# A minibinder against phosphinothricin acetyltransferase

The target was a bacterial phosphinothricin acetyltransferase.

Target sequence: MTTRDATEADAGACAGIYAPFVTGTTVSFELEPPDATEMARRIVAAQERHAWVVLERDGEVLGYAYGGPFKAREAYRFASEVSVYLAPSARGLGGGRQLYDALFERLVARGIRVVAAGMTQPNEPSARLHAALGFEPVGTFRRVGWKHGAWRDVTWVQRDIGPAGGPTPA

Starting binder sequence: SLEEEKEEIKELKEIKVKQIKEVFKEYKPKGMIEEFKTFMKGQVLVLKQDMYIVYDHDEELRDLIDEYVEELLELIEELN

Structure prediction before any mutation:
């Protein structure tokens, strides 16, 4: 079982892993699951300044993690919003930590120094679990999302990654 | 220790039970029971993934997570 950089060839597998989170939960604020073509475009975009990694075993993609822009304006270019998604077949393989480690290594190499993650609330247990992964609480934006006919609050956590001091542009 | 990690998982489940019941009290007067169930089941599945990320190094911990998630899903279905 290994982690590696995603390519466009992984788009179908990533779309398949992601779709149940779109269609069956409020985890993602996506309203419709992206198809493989859209996912390929997202992988390419993330690889320009951020990163997208997959967890693979015997040629099967079992999960992925990615970073994207925290905010669009250029001043934010050294921060990433990060997400991880696991297929059920990844249970018991330690893949979630491996994906985060592989993602952060790549983000650091690209000059990223801060990562942030959002969690739809109420889900304080998930916020506590992110502390075990080195994230610190930031706060909760109330009513920032609309999905399935209701307003959704989002709690944010963040983590410093890489060396202290200012980033050096790549 | 393993026993400390089991207690951590139990505490997270107990917090979630309280949250489910509190959200239900908000949704029930609005006549939005099915929306409540969809929302809370989603939150439980996210919690399941997050617990697996942290505690998937031990089979007993994984089995405990599965047991508690099933209890949470049953609670959600029973609230009407």
């Amino acid at each position: 079982m290994t982690t590696r950089d995603a390519t466009e060839a992984d788009a179908g597998a990533c779309a398949g892993i992601y779709a149940p989170f779109v269609t069956g939960t409020t985890v993602s604020f996506e309203l419709e699951p992206p198809d493989a073509t859209e996912m390929a475009r997202r992988i390419v975009a993330a690889q320009e300044r951020h990163a997208w990694v997959v967890l693979e075993r015997d040629g099967e993609v079992l999960g992925y993690a990615y970073g994207g822009p925290f905010k669009a304006r250029e001043a934010y270019r050294f921060a990433s919003e990060v997400s991880v998604y696991l297929a059920p077949s990844a249970r018991g393989l330690g893949g979630g930590r491996q994906l985060y480690d592989a993602l952060f290594e790549r983000l650091v190499a690209r000059g990223i120094r801060v990562v942030a993650a959002g969690m739809t609330q109420p889900n304080e247990p998930s916020a506590r679990l992110h502390a075990a992964l080195g994230f610190e609480p930031v706060g909760t934006f109330r009513r920032v999302g609309w999905k399935h006919g209701a307003w959704r609050d989002v709690t944010w956590v963040q983590r410093d990654i890489g060396p202290a001091g200012g980033p050096t542009p790549a | 220790s393993l026993e400390e990690e089991k207690e951590e998982i139990k505490e997270l489940k107990e917090i979630k039970v309280k949250q489910i019941k509190e959200v239900f009290k908000e949704y029930k007067p609005k006549g939005m029971i099915e929306e409540f169930k969809t929302f809370m089941k989603g939150q439980v599945l996210v919690l399941k993934q997050d617990m697996y990320i942290v505690y998937d190094h031990d089979e007993e911990l994984r089995d405990l997570i599965d047991e508690y998630v099933e209890e949470l899903l049953e609670l959600i279905e029973e609230l009407n």

All structures and effects on binding were computed from models of the interface, not measured.

## The R91 loop and the S126 helix

For the R62V variant, predicted affinity stayed level with the running best, initially the starting design. Valine in the binder's third helix still lay against target R91 and G92, without the like-charge pairing with R91. Relieving that repulsion apparently brought no net benefit, and R62 stayed.

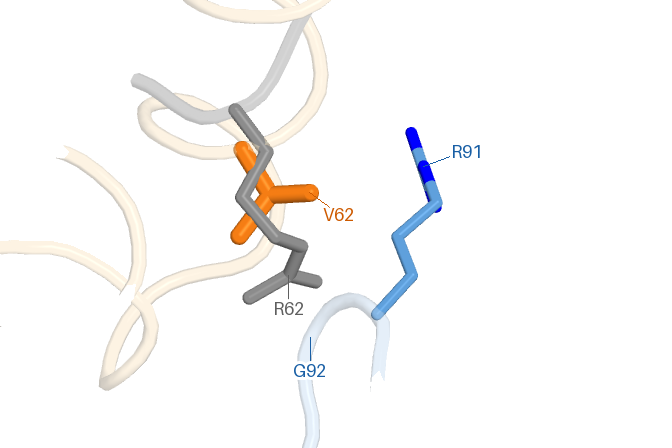
R62V beside target R91 and G92, with the old side chain gray, the new one orange and target residues blue. The close-ups each come from a single predicted structure, whose polar contacts are dashed; the text counts only contacts that most of the models share.

The computed call on D50P was worse. In the binder's second helix, D50 had hydrogen-bonded to target S126 and rested against L129. Proline cannot make that side-chain bond and tends to disrupt helices, which may be why the variant could not be placed reliably.

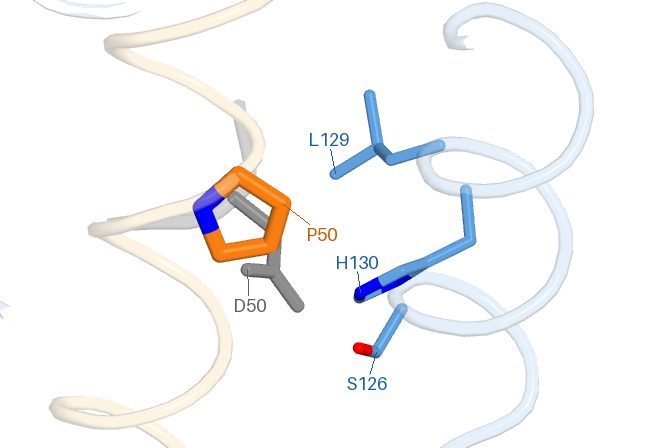
D50P with target S126, L129 and H130.

## The P122 loop and the binder's supporting contacts

Once V23A was in the sequence, predicted affinity was lower. Valine in the first helix had only grazed target P122, and alanine made no lasting contact. Binder K16 and Q43 also lost their hydrogen bonds to this loop's backbone, suggesting that valine helped position its neighbors.

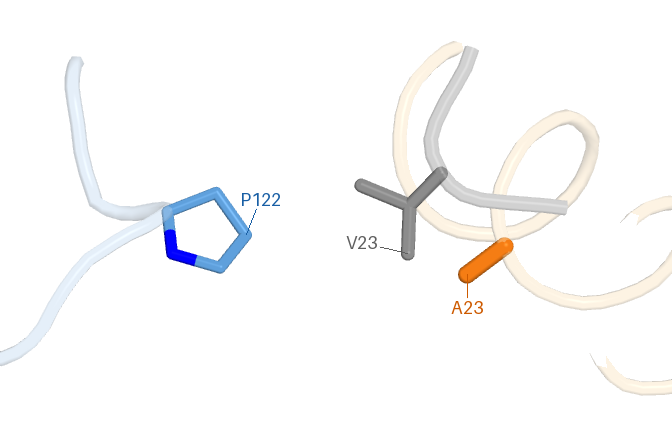
V23A next to target P122.

Introduced into the running best, K16R produced no net change in modelled binding. Arginine kept lysine's hydrogen bond to the backbone of target P122 and added one to N123, evidently to little advantage. It was not adopted.

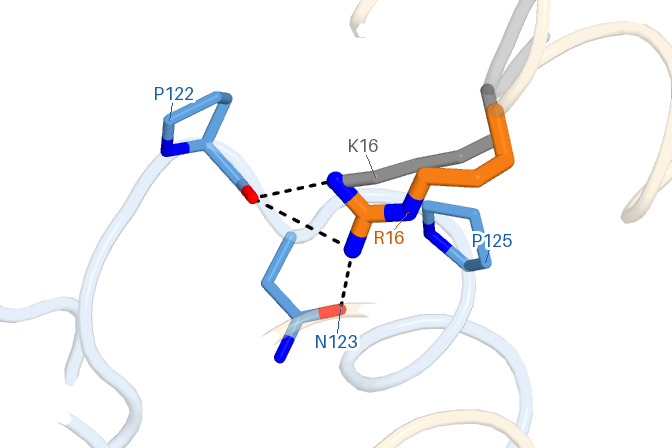
K16R with target P122, N123 and P125.

For the Q19W/D50M/D56Q variant, predicted affinity fell sharply. Binder Q19 had touched target P122, D50 had bonded to S126, and D56, in the loop after the second helix, had bonded to the backbone of G94. No dependable pose emerged, and the loss could not be assigned to any one mutation.

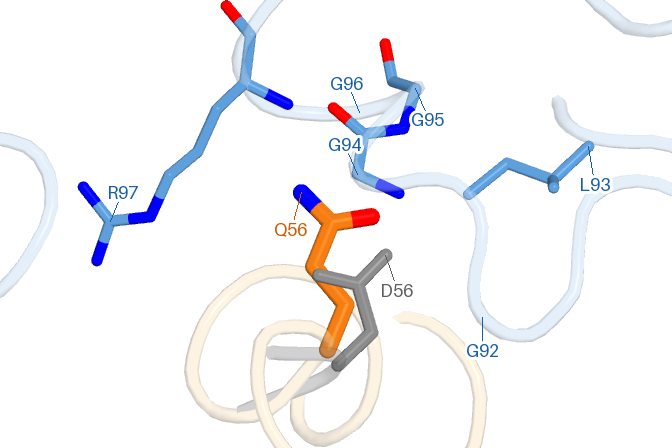
D56Q near target G92, G94 and R97, with the variant laid onto the earlier design's pose.

On E11Q/L12G/D56G, the computed call was far worse. The mutations removed the charge that binder E11 paired with target R128, the leucine covering P125, R128 and L129, and the aspartate beside G94. Glycine might also have loosened the first helix, but the binding mode was uncertain and the causes inseparable.

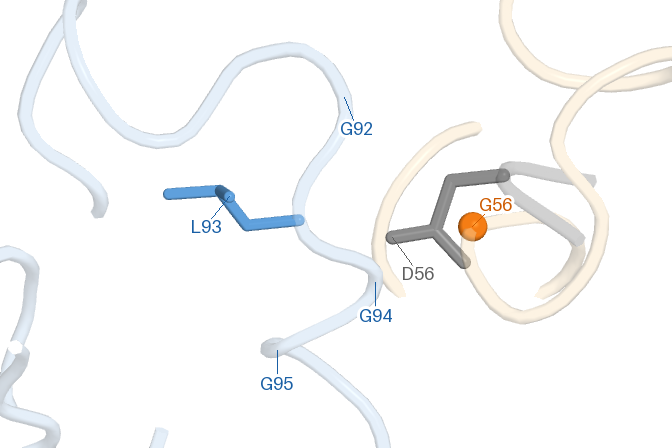
D56G near target G92, L93 and G94.

With Q43R in the sequence, expected affinity was lower. Like glutamine, arginine reached from the second helix to hydrogen-bond with the backbone of target T120 and P122, and it added a bond to T26. Binder K16 lost its bond to P122, but that had also happened harmlessly with R62V, so the contacts did not explain the decline.

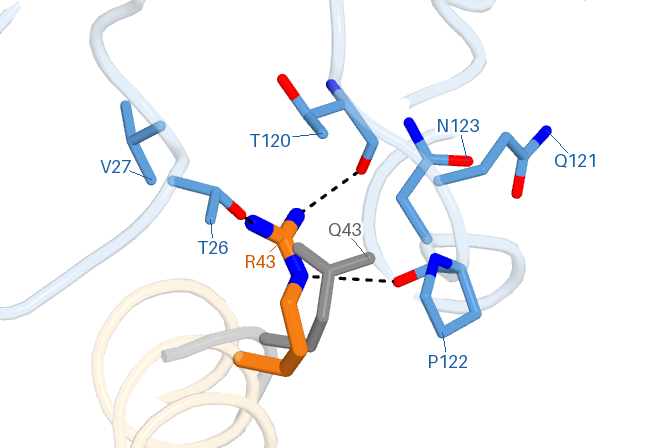
Q43R among target T26, T120 and P122.

## The F21 patch and the adjoining strand

Introduced into the running best, Q49N produced a predicted gain in binding and was carried forward. Asparagine gave up glutamine's packing on target L86 but kept the contact with F21 and the hydrogen bonds to the backbone of V84 and L86. The shorter amide may have seated the second helix better, since binder T38, G42 and L45 gained contacts with target H148, G24 and P20, respectively.

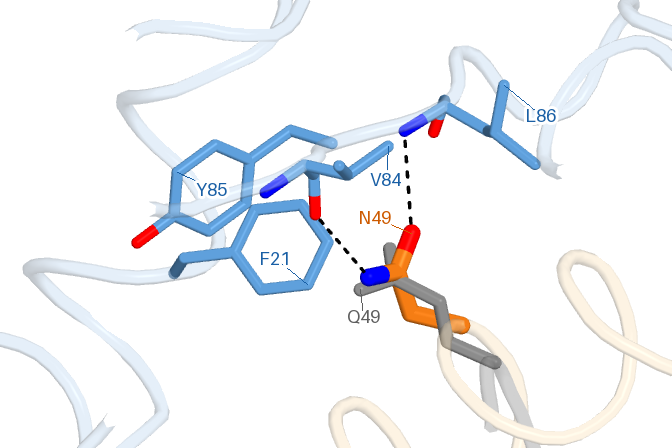
Q49N with target F21, V84 and L86.

For the L45F/V46A/E59K variant, modelled affinity dropped far below the running best. Phenylalanine covered target P20, F21 and T25 as leucine had, while alanine kept V27 but lost T25. In the third helix, lysine gave up E59's salt bridge with target R91, and binder N49 also lost its bond to V84. Any of these changes could have contributed.

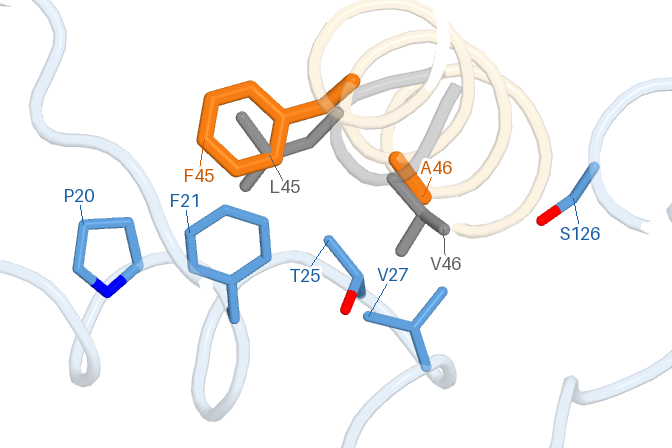
L45F and V46A near target P20, F21, T25 and V27.

L45K drew a computed call of worse. Lysine still reached target F21 and T25 but no longer P20. Its charge was probably a poor match for this largely nonpolar patch.

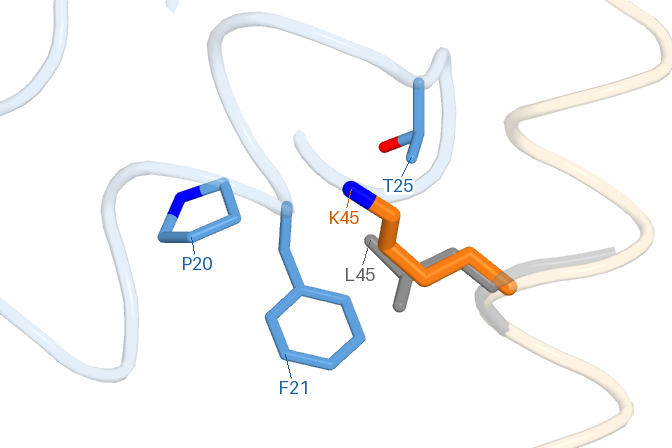
L45K facing target P20, F21 and T25.

Once L45M was in the sequence, predicted affinity was essentially unchanged, and leucine was retained. Of leucine's partners on the target, methionine kept only F21. Its tolerance, unlike lysine's, suggested that nonpolar character mattered more here than exact contacts.

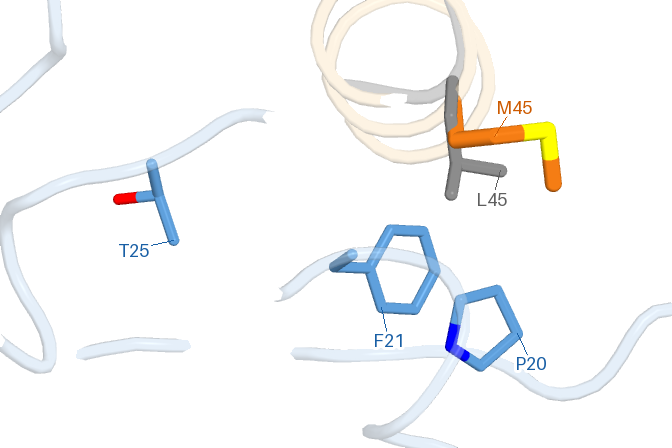
L45M facing target P20, F21 and T25.

## The ends of the target's helices

Introduced into the running best, Q19E improved predicted binding and joined Q49N in the design. Glutamine in the first helix had simply rested on target P122, whereas glutamate also touched N123 and hydrogen-bonded to the backbone of E124. That residue starts a helix, where exposed backbone NH groups welcome a carboxylate, a plausible source of the gain.

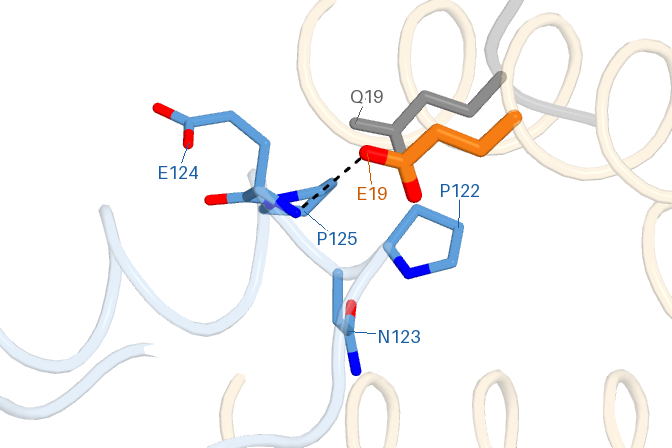
Q19E with target P122, N123 and E124.

For the D56Y variant, expected affinity fell. Tyrosine preserved the backbone-to-backbone hydrogen bond with target G94 and lay against G94 and R97, but lost aspartate's side-chain bond to G94. The added packing apparently could not replace that polar anchor.

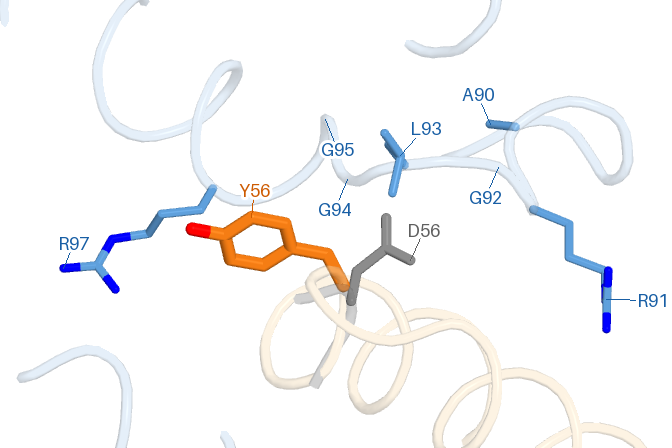
D56Y beside target G94 and R97.

The computed verdict on D50I was far worse, with no credible pose. Isoleucine might have suited target L129, but it could not hydrogen-bond to S126. Proline and methionine had lacked the same ability, pointing to a need for a polar side chain at binder position 50.

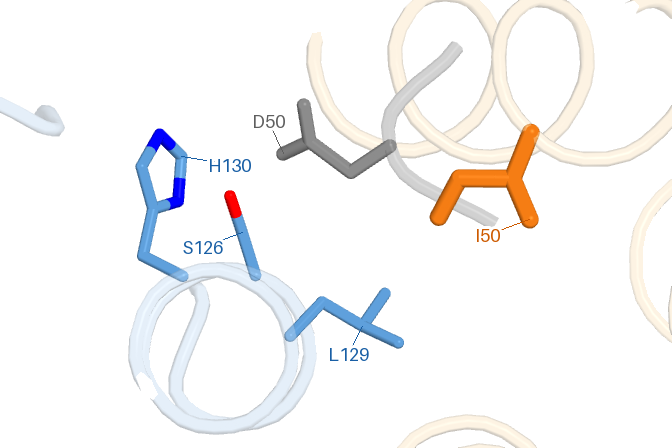
D50I near target S126 and L129, with the variant laid onto the earlier design's pose.

Once K13Y/K16M/E35K was in the sequence, predicted affinity was higher, and this variant became the running best. Binder position 13 had no stable target contact before or after, and position 35 touched target H148 with either charge. Methionine at 16 gave up lysine's hydrogen bonds to target P122 and N123 and packed against N123 and P125. That nonpolar fit may have helped, but no mutation was tested alone.

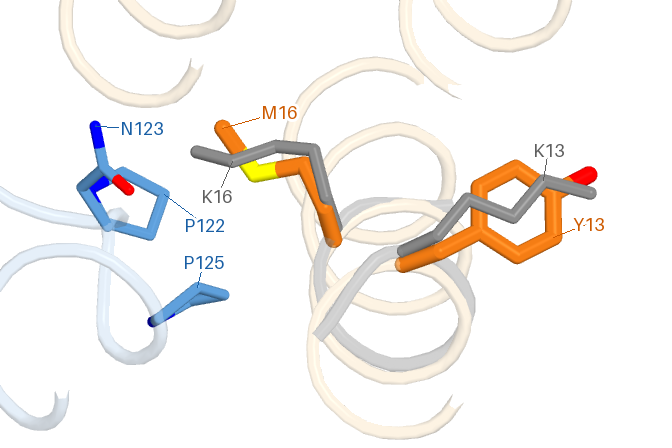
K16M and K13Y, with target P122, N123 and P125.

## The flanking patches and the P125 face

Introduced into this running best, L45M produced no net change in modelled binding and was set aside. Methionine now touched target T25 instead of leucine's P20 and F21, again suggesting some latitude among nonpolar side chains.

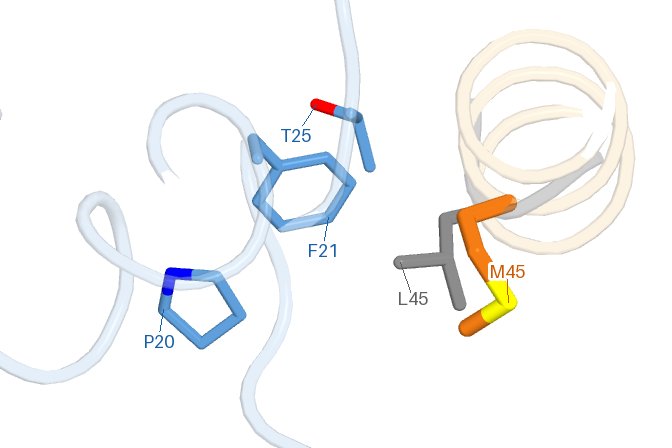
L45M in the updated binder, near target P20, F21 and T25.

For the D56K variant, predicted affinity declined. Aspartate had nestled against target G92 and G94 and bonded to the G94 backbone, while lysine held no steady contact. Binder D63 also lost its salt bridge with target R91. As with tyrosine, losing the short hydrogen-bond acceptor was a likely cause.

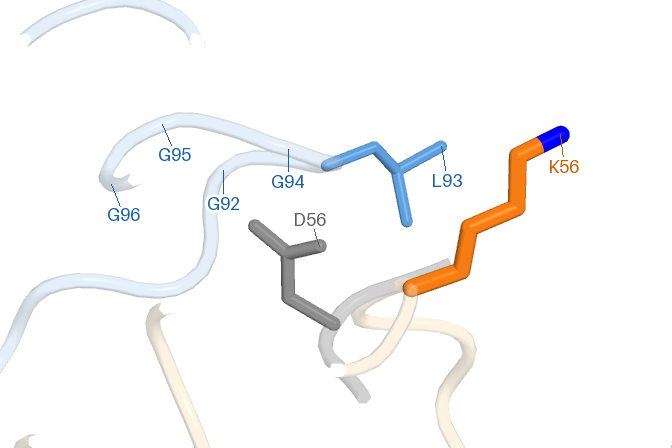
D56K near target G92 and G94.

The computed call on L12N/E26D/L47I was far worse. Asparagine kept target P125 and hydrogen-bonded to R128, but lost leucine's packing on R128 and L129. The shorter aspartate at binder position 26 no longer formed a salt bridge with target R152, while isoleucine kept P125 and added S126. Lost nonpolar cover and lost charge pairing were both plausible causes.

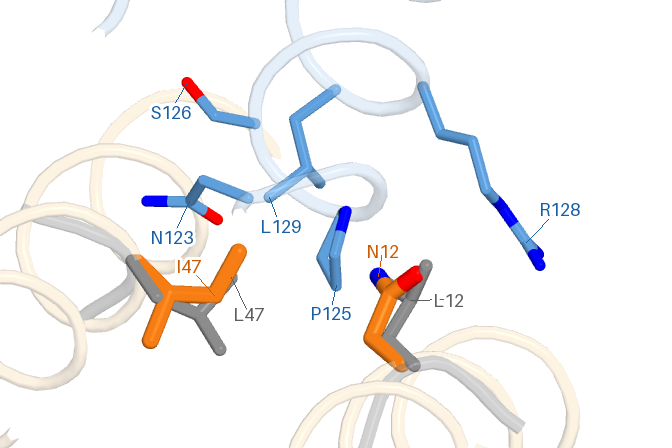
L47I and L12N with target P125, S126, R128 and L129.

## What the target wants from a binder

The best design carried K13Y/K16M/Q19E/E35K/Q49N. It had a confidently modelled interface and was predicted to bind far better than the starting design.

Final binder sequence: SLEEEKEEIKELYEIMVKEIKEVFKEYKPKGMIEKFKTFMKGQVLVLKNDMYIVYDHDEELRDLIDEYVEELLELIEELN

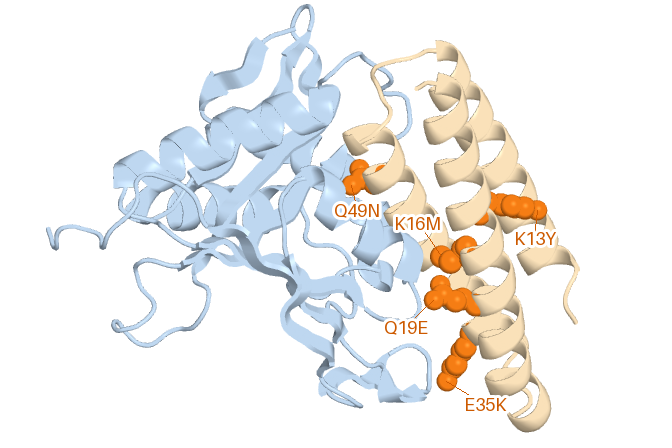
The final complex, with the target pale blue, the binder pale orange and side chains that differ from the start as orange spheres.

The predictions favored precisely placed polar side chains on the binder: D50 for target S126, N49 for the backbone of V84 and L86, E19 for that of E124, and D56 for that of G94. Glutamine at 43 was preferred to arginine along the T120–P122 backbone.

Nonpolar binder residues surrounded these anchors, with leucine or methionine at 45 near target F21 and valine at 23 beside P122. Binder L12, M16, L47, I53 and V54 covered the target's P125–L133 face, while E11, E26, D63 and D66 paired with target R128, R152 and R91. These features belonged to the best model, though their individual contributions were not isolated.

The predictions argued against proline or isoleucine at binder position 50, tyrosine or lysine at 56, lysine at 45 and alanine at 23. Extra contacts alone were no guide to better predicted binding, and preserving the short polar anchors appeared to matter more.